# An antibody Fv against a pentapeptide repeat protein

The most distinctive residue of this site was a loop arginine, which the starting antibody approached with both its heavy chain (HC) and its light chain (LC). The target was a pentapeptide repeat-containing protein from the Terrabacteria group, possibly just one domain of it. All structures and outcomes here came from computer prediction, and none was tested experimentally.

Target sequence: MTKKLKDKDLRATDFRGAYLIAADMRNTDLRAVNFIGADLRDTDFSGANLSTSMYLTQMQINSAKGDVKTLLPSHIQRPSHWIN

Starting design: VH: EVQLQESGPSLVKPSQTLSLTCSVTGDSINILRWSWIRKFPGNKLEYMGYINNRGSTLYHPSLKSRISITRDTSKNQYYLQLNSVTTEDTATYYCARGSSYYWGQGTSVTVSS VL: DIVLTQSPATLSVTPGDSVSLSCRASQSISNYLHWYQQKSHESPRLLIKYASTLQSGIPSRFSGSGSGTDFTLSINSVETEDFGMYFCQQSEDILDTFGGGTKLEIK

Backbone model:
Amino acid sequence: MTKKLKDKDLRATDFRGAYLIAADMRNTDLRAVNFIGADLRDTDFSGANLSTSMYLTQMQINSAKGDVKTLLPSHIQRPSHWIN
Amino acid sequence: EVQLQESGPSLVKPSQTLSLTCSVTGDSINILRWSWIRKFPGNKLEYMGYINNRGSTLYHPSLKSRISITRDTSKNQYYLQLNSVTTEDTATYYCARGSSYYWGQGTSVTVSS
Amino acid sequence: DIVLTQSPATLSVTPGDSVSLSCRASQSISNYLHWYQQKSHESPRLLIKYASTLQSGIPSRFSGSGSGTDFTLSINSVETEDFGMYFCQQSEDILDTFGGGTKLEIK
């Protein structure tokens, strides 16, 4: 829905089932965000803090964009295509 | 541009319920989280709690027994109710979007008999 | 609760002086520290976010530094419009907390 969220504090936002394809989420604070069932294809998480985001899956992250600065929950492996 | 405006009574008697409204323009309250913050005489600030984009709330533990934050998405407004007020609840009350990046103008509330 | 301790409580200066305001956290908050200015009868104005990121429209004489527990807001060559209250705020915890403020006043 909203595609321009760059630099925002999104802590504790409920994005369950959200349609976030290609959303700009660069440099956002996404701690405690609930992503269960969200569509994150091509969502740009460069610089974002997802470290305590809830219900985030490896498949959701693999479909998204990010960089070396993106902070991920401990159960999620950084995709190798996130180089910059 | 986003704007937040507090409204409500400026004087409330002890033991009554303080009720405030935050009217939001330029942004939908169905995104982000929406907070209440108060500033006491002497400049101390206290984060009271929030209501998020889907109506879930979190309250400061010291207020949890007395506070309620609600919303009306059709009016793009959210509300503060603080029960059983005392003179120690005298403060300027602010609504704010997110973690205090956008603040309303504030409304002064005095609790006295 | 994460306690933020600001010092000094009051800082009296002449325009043109350079000053530093301190904010110390009771535990590490990484860089999740933000600085606000509040003048009488106004809402707080965000100056610096994430310890050191100067906000658009804020004069370059303002700068922020620090991480972890010790943070500093610096004002190089104070101007008359800079007098007022300055608060720090942490966002490491979901329940934000604020420092007690430093009053910057004319000497």

Numbering runs sequentially along each chain, and residues without an HC or LC label are the target's. The central arginine, Arg11, formed a salt bridge with LC Asp96 and lay against HC Arg33 despite their like charges. Each round was compared with the current lead, initially the starting design.

## CDR-H1 and the surrounding loops

Round 1 combined HC I31L and HC L32Y. HC Ile31 had no steady contact, while HC Leu32 rested on Leu10. The predicted effect was positive, and the pair entered the current lead. HC Leu31 reached Phe15, and HC Tyr32 covered Lys8 as well as Leu10. Broader nonpolar contact probably outweighed a lost salt bridge between HC Arg33 and Asp9.

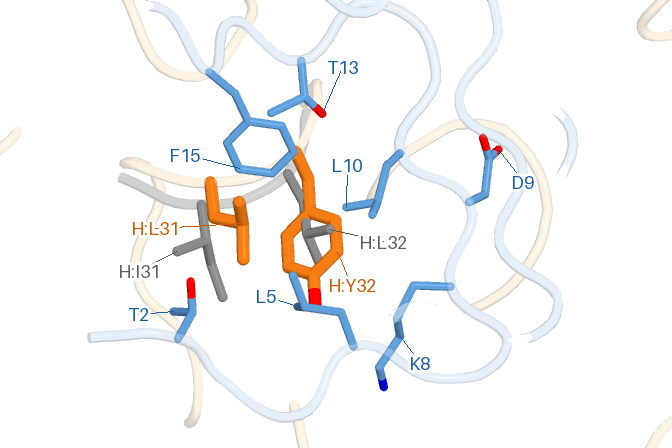
HC I31L and L32Y near Lys8, Leu10 and Phe15, with old side chains gray, new ones orange and target residues blue. Dashes in these pictures mark polar contacts in a single prediction; some don't hold up in repeat predictions, and the text doesn't count them.

Round 2 tried HC Y32F and HC N52F. The tyrosine lay on Lys8 and Leu10, and the asparagine hydrogen-bonded to the Ala12 backbone. The predicted effect was strongly negative. HC Phe32 kept its partners and added Leu5, but HC Phe52 could only lean on Ala12, displacing the contact from HC Tyr50. Losing the backbone bond was a plausible cost.

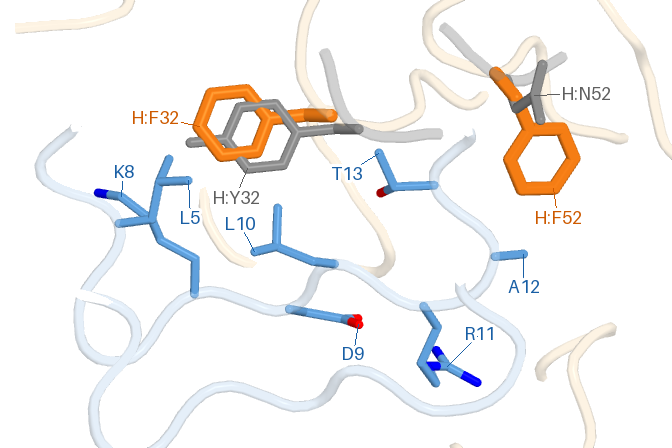
HC Y32F and N52F with Leu5, Lys8, Leu10 and Ala12.

In round 3, HC L31I replaced the leucine on Phe15, and LC Y32F replaced a tyrosine that lay against Arg31 and hydrogen-bonded to Asn49. The predicted effect was neutral, and the current lead stayed. HC Ile31 only grazed Leu5 and Leu10, while LC Phe32 still covered Arg31. Neither the Phe15 contact nor the Asn49 bond seemed essential.

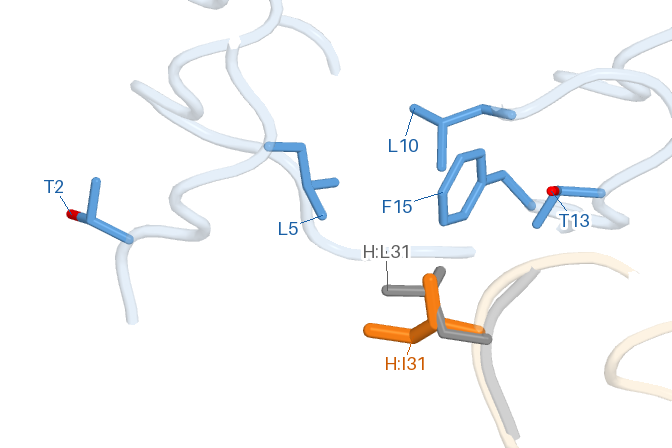
HC L31I beside Leu5, Leu10 and Phe15.

Round 4 paired HC R33Q with HC Y101D. The arginine had rested against Arg11, and the tyrosine had brushed Asp9. A strongly negative effect was predicted. HC Gln33 scarcely reached Arg11, Ala12 and Thr13, and HC Asp101 found no steady partner. The arginine's packing may have been worth more than its charge repulsion cost.

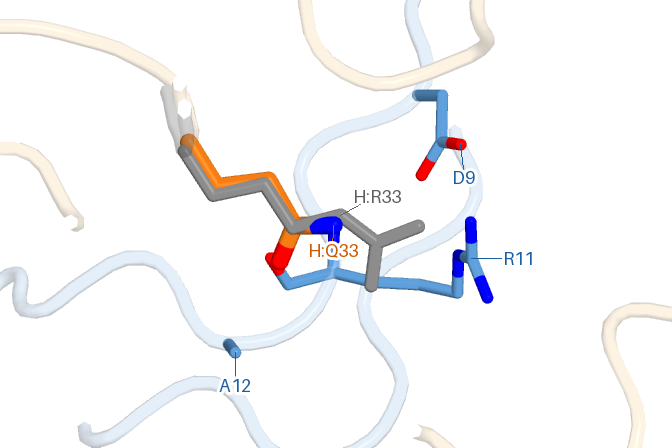
HC R33Q near Asp9, Arg11 and Ala12.

Round 5 altered the same neighbors of Arg11 and Asp9 through HC R33A and HC Y101K. The predicted effect was negative, though less severe. HC Ala33 made only glancing contacts, and HC Lys101 none that held. With either charge at HC 101 the design suffered, pointing tentatively to the missing arginine.

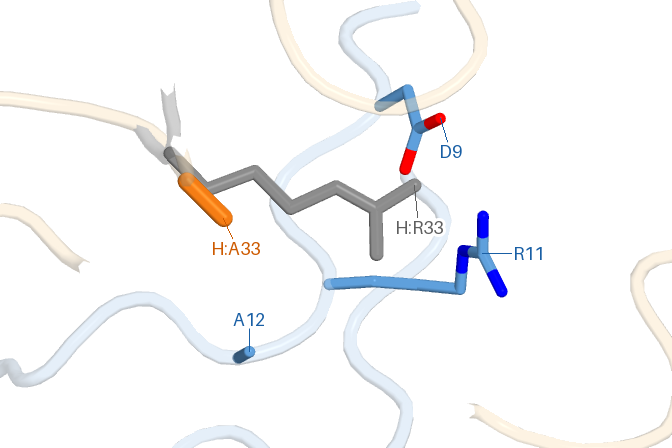
HC R33A with Asp9, Arg11 and Ala12.

Round 6 brought HC L31Y, at the Phe15 contact, and LC Y32L, at the ring touching Arg31 and Asn49. Here the predicted effect was strongly negative. The model could not place the antibody with confidence, so no contacts explained the result.

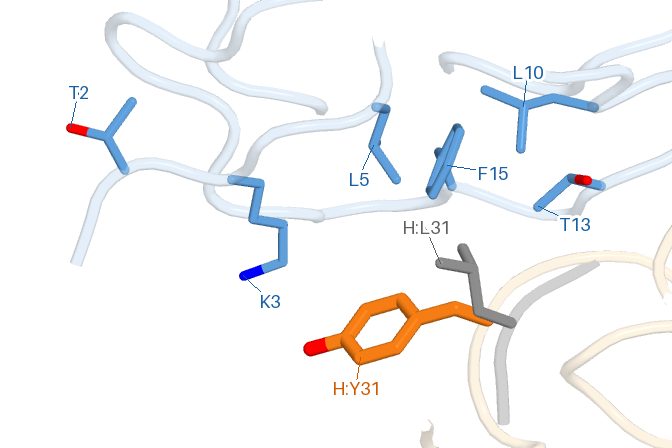
HC L31Y near Leu5, Leu10 and Phe15.

## The loops around Asp9, Ala12 and Asp29

Round 7 introduced HC S99H and LC Y50H. The serine hydrogen-bonded to Asp9 and Arg11, and the tyrosine both touched and hydrogen-bonded to Asp29. Their predicted effect was strongly negative. HC His99 pressed against both its neighbors but bonded only to Arg11, and LC His50 lost Asp29. Both aspartates thus gave up a hydrogen-bond donor, a likely penalty.

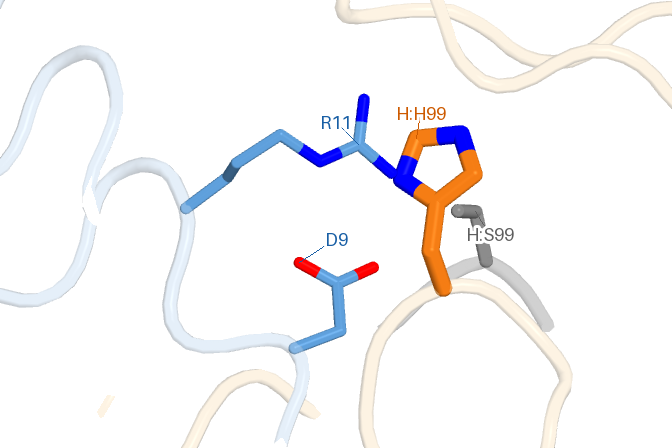
HC S99H beside Asp9 and Arg11.

Round 8 tested HC N53Y and HC S100K. The asparagine sat on Thr13 and Asp14 and bonded to the Asp14 backbone, whereas the serine had no steady contact. The prediction showed a strongly negative effect. No reliable binding arrangement emerged, leaving the cause unresolved.

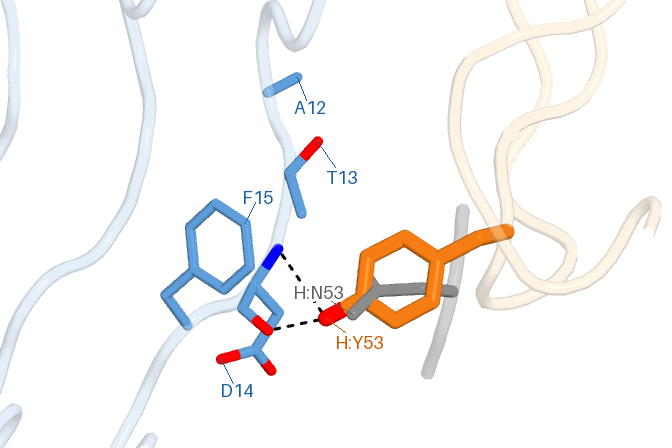
HC N53Y near Thr13, Asp14 and Phe15.

In round 9, HC N52R replaced the asparagine bonded to the Ala12 backbone. LC S91Q replaced a serine whose backbone bonded to Arg11 and Arg31 and whose hydroxyl also engaged Arg31. The predicted effect was strongly negative. The backbone bonds survived, but the side-chain bond to Arg31 vanished, as did HC packing on Arg11, Ala12 and Thr13. The longer side chains may have disturbed a close fit.

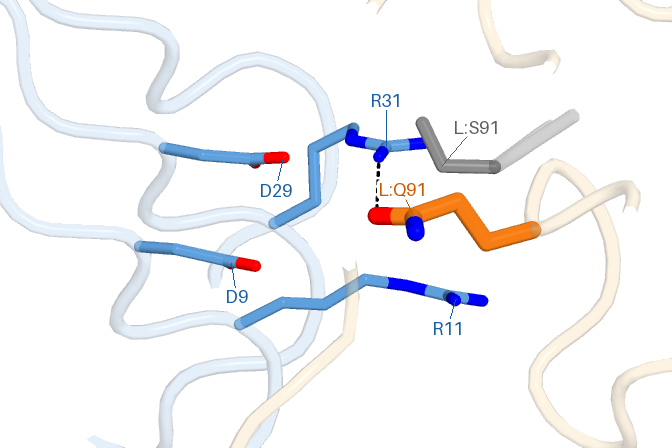
LC S91Q among Asp9, Arg11, Asp29 and Arg31.

Round 10 made HC Y32P and HC Y50S, changing the rings on Lys8 and Leu10 and on Ala12, respectively. This pair had a strongly negative predicted effect. HC Pro32 retained only Leu10, and HC Ser50 lost touch with the target. A new salt bridge from HC Asp27 to Lys8 apparently could not make up for the lost aromatic surface.

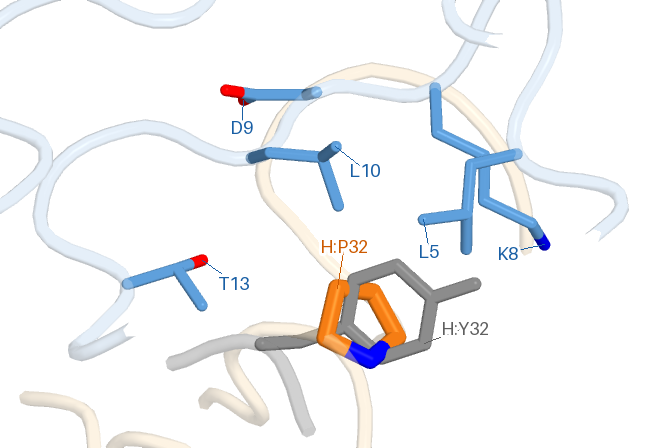
HC Y32P with Leu5, Lys8 and Leu10.

Round 11 joined HC L31F, at the Phe15 contact, to HC Y50M, at the Ala12 contact. The predicted effect was negative. HC Phe31 kept Phe15 and gained Leu5, but HC Met50 hardly met Ala12. A flexible chain may have covered that small residue less well than a flat ring.

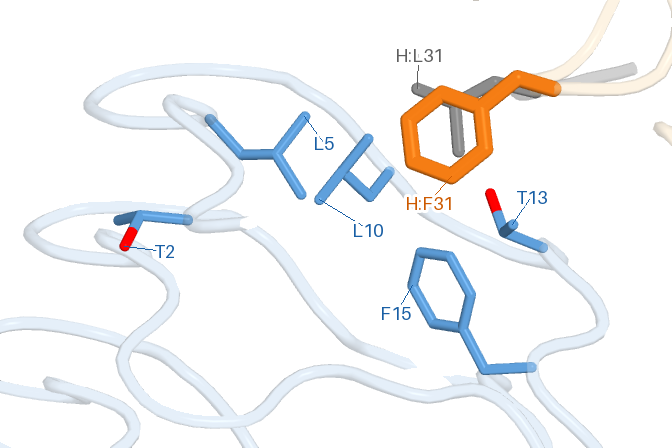
HC L31F near Leu5, Leu10 and Phe15.

Round 12 used HC G98R and HC Y101Q, where both original residues just skimmed Asp9. The effect was predicted to be strongly negative. HC Arg98 formed no salt bridge with Asp9, and HC Gln101 had no steady contact. Hydrogen bonds from HC Ser99 to Arg11 and LC Tyr50 to Asp29 disappeared, perhaps because replacing glycine reshaped CDR-H3.

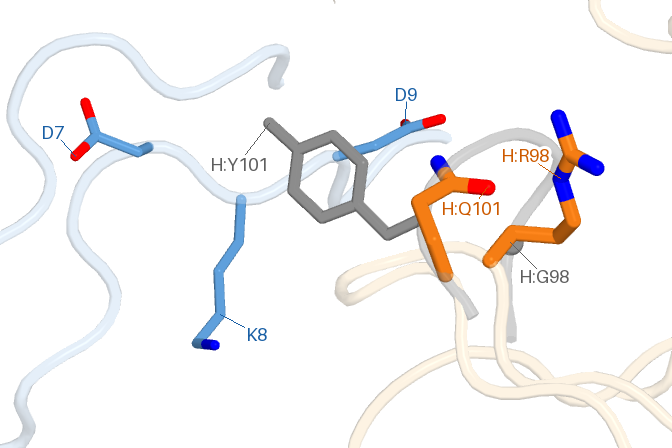
HC G98R and Y101Q beside Asp7, Lys8 and Asp9.

## The LC face and its HC neighbors

Round 13 combined LC S91D and LC I94L. The serine hydrogen-bonded to Arg11 and Arg31, and the isoleucine lightly touched Arg11 and Ala12. The predicted effect was positive, and both substitutions joined the current lead. LC Asp91 kept the backbone bonds and formed salt bridges with both arginines, while LC Leu94 settled on Ala32. A short acidic side chain plausibly suited this basic spot despite nearby Asp29, though the leucine may also have contributed.

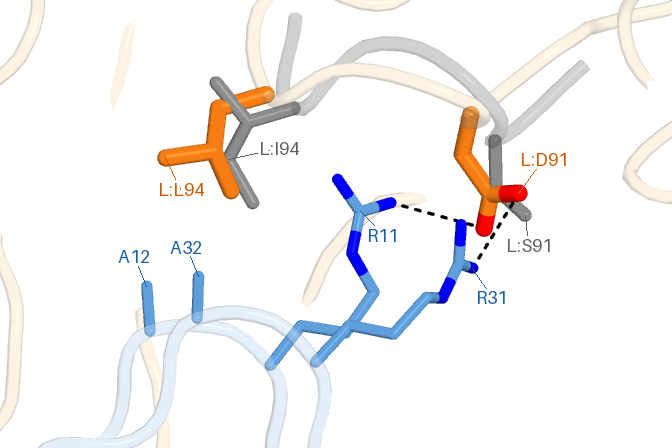
LC S91D and I94L with Arg11, Ala12, Arg31 and Ala32.

Round 14 applied LC Y32I and LC Y50L. The first tyrosine contacted Arg31 and Asn49, and the second bonded to Asp29. A strongly negative predicted effect followed. LC Ile32 scarcely reached Arg31, LC Leu50 had no steady partner, and LC Asp91 lost its bridge to Arg31. Since phenylalanine had been tolerated at LC 32, a ring there may have helped hold that arginine in place.

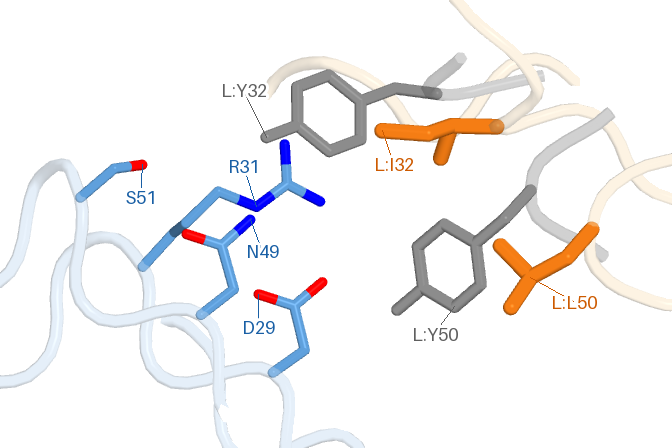
LC Y32I and Y50L near Asp29, Arg31 and Asn49.

Round 15 tried HC Y101N and LC E92H. The tyrosine by then rested on Asp9, and the glutamate only brushed Arg11 and Arg31. Their predicted effect was positive, so both were carried into the current lead. HC Asn101 had no steady contact and LC His92 only grazed Arg31, suggesting an indirect benefit. Asp9 gained salt bridges with HC Arg33 and the framework residue LC Lys49, and the LC Leu94 backbone bonded to Arg11.

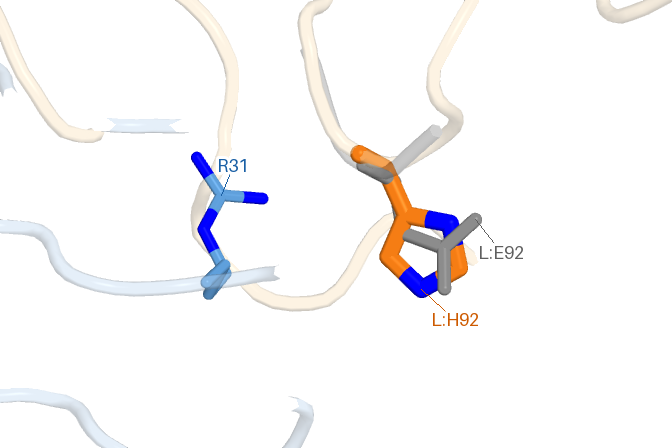
LC E92H beside Arg31.

Round 16 paired HC Y32Q with HC S99T. The tyrosine covered Lys8 and Leu10, and the serine's backbone bonded to Asp9. The predicted effect proved strongly negative. HC Thr99 preserved that bond, but HC Gln32 held only Leu10. HC Leu31 lost Leu10 and LC Lys49 lost Asp9, suggesting that this stretch of the interface had loosened.

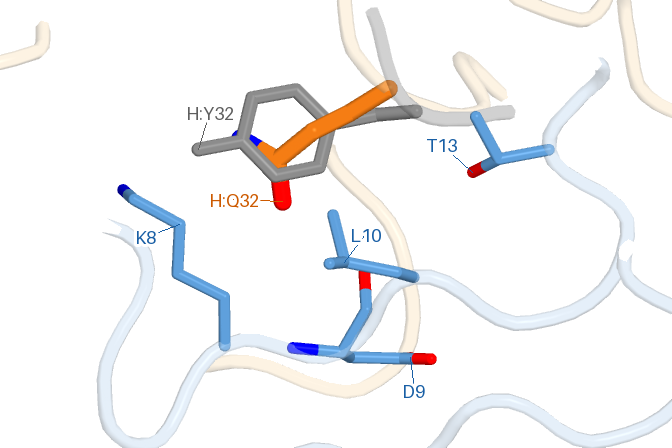
HC Y32Q with Lys8, Asp9 and Leu10.

Round 17 made HC L31F and LC D93Y. The leucine touched Leu10 and Phe15, and the aspartate's backbone bonded to Arg11. Again the predicted effect was strongly negative. HC Phe31 extended its contacts to Lys3 and Leu5, but LC Tyr93 lost the Arg11 bond, and the bridge from LC Lys49 to Asp9 broke. The extra packing seemingly did not offset these polar losses.

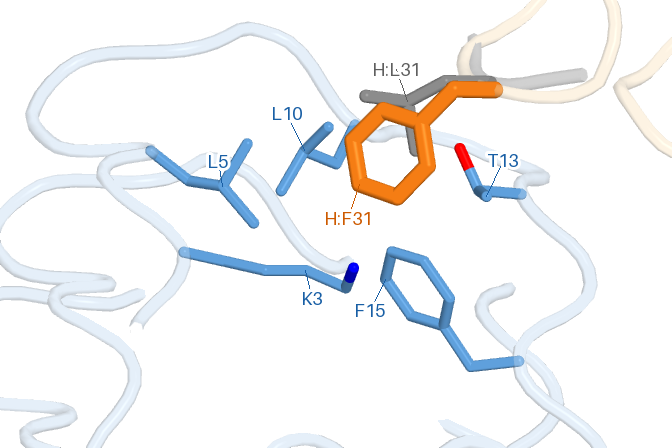
HC L31F near Lys3, Leu5, Leu10 and Phe15.

## What the target wants from a binder

The best design came from round 15 and carried HC I31L, L32Y and Y101N with LC S91D, E92H and I94L. Its predicted effect relative to the start was strongly positive, and its interface was modelled with confidence.

Final design: VH: EVQLQESGPSLVKPSQTLSLTCSVTGDSINLYRWSWIRKFPGNKLEYMGYINNRGSTLYHPSLKSRISITRDTSKNQYYLQLNSVTTEDTATYYCARGSSNYWGQGTSVTVSS VL: DIVLTQSPATLSVTPGDSVSLSCRASQSISNYLHWYQQKSHESPRLLIKYASTLQSGIPSRFSGSGSGTDFTLSINSVETEDFGMYFCQQDHDLLDTFGGGTKLEIK

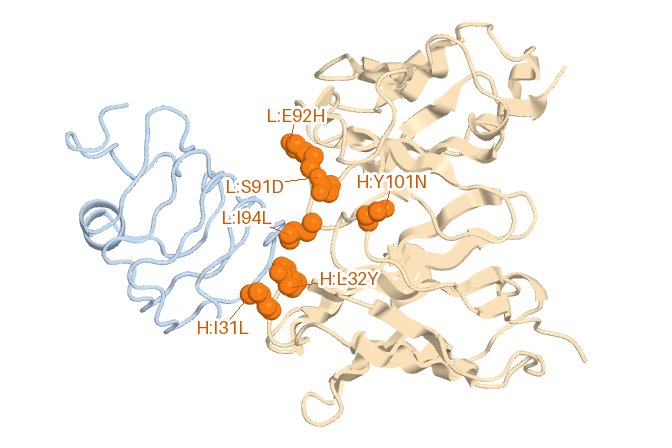
The whole final complex, with the target pale blue, the binder pale orange and side chains that differ from the start as orange spheres.

Because substitutions always came in pairs, preferences at single positions remained inferences. Around Arg11 and Arg31, the predictions favored aspartate at LC 91, an aromatic ring at LC 32 and backbone hydrogen bonds from CDR-L3, with LC Asp96 retained as a partner for Arg11. For the acidic residues, they favored HC Arg33 and LC Lys49 at Asp9, serine at HC 99 and the LC Tyr50 hydroxyl at Asp29.

Over Lys8, Leu10 and Phe15, they favored tyrosine at HC 32 beside leucine or isoleucine at HC 31. From Ala12 to Asp14, they favored the HC Tyr50 ring and compact asparagines at HC 52 and 53 that bonded to the target's backbone.

The predictions argued against enlarging those asparagines or HC Gly98 and Ser99, shortening HC Arg33, and removing the rings at HC 32, HC 50, LC 32 or LC 50. Aromatic residues at HC 31 never appeared in an improved design, even when they touched more of the target.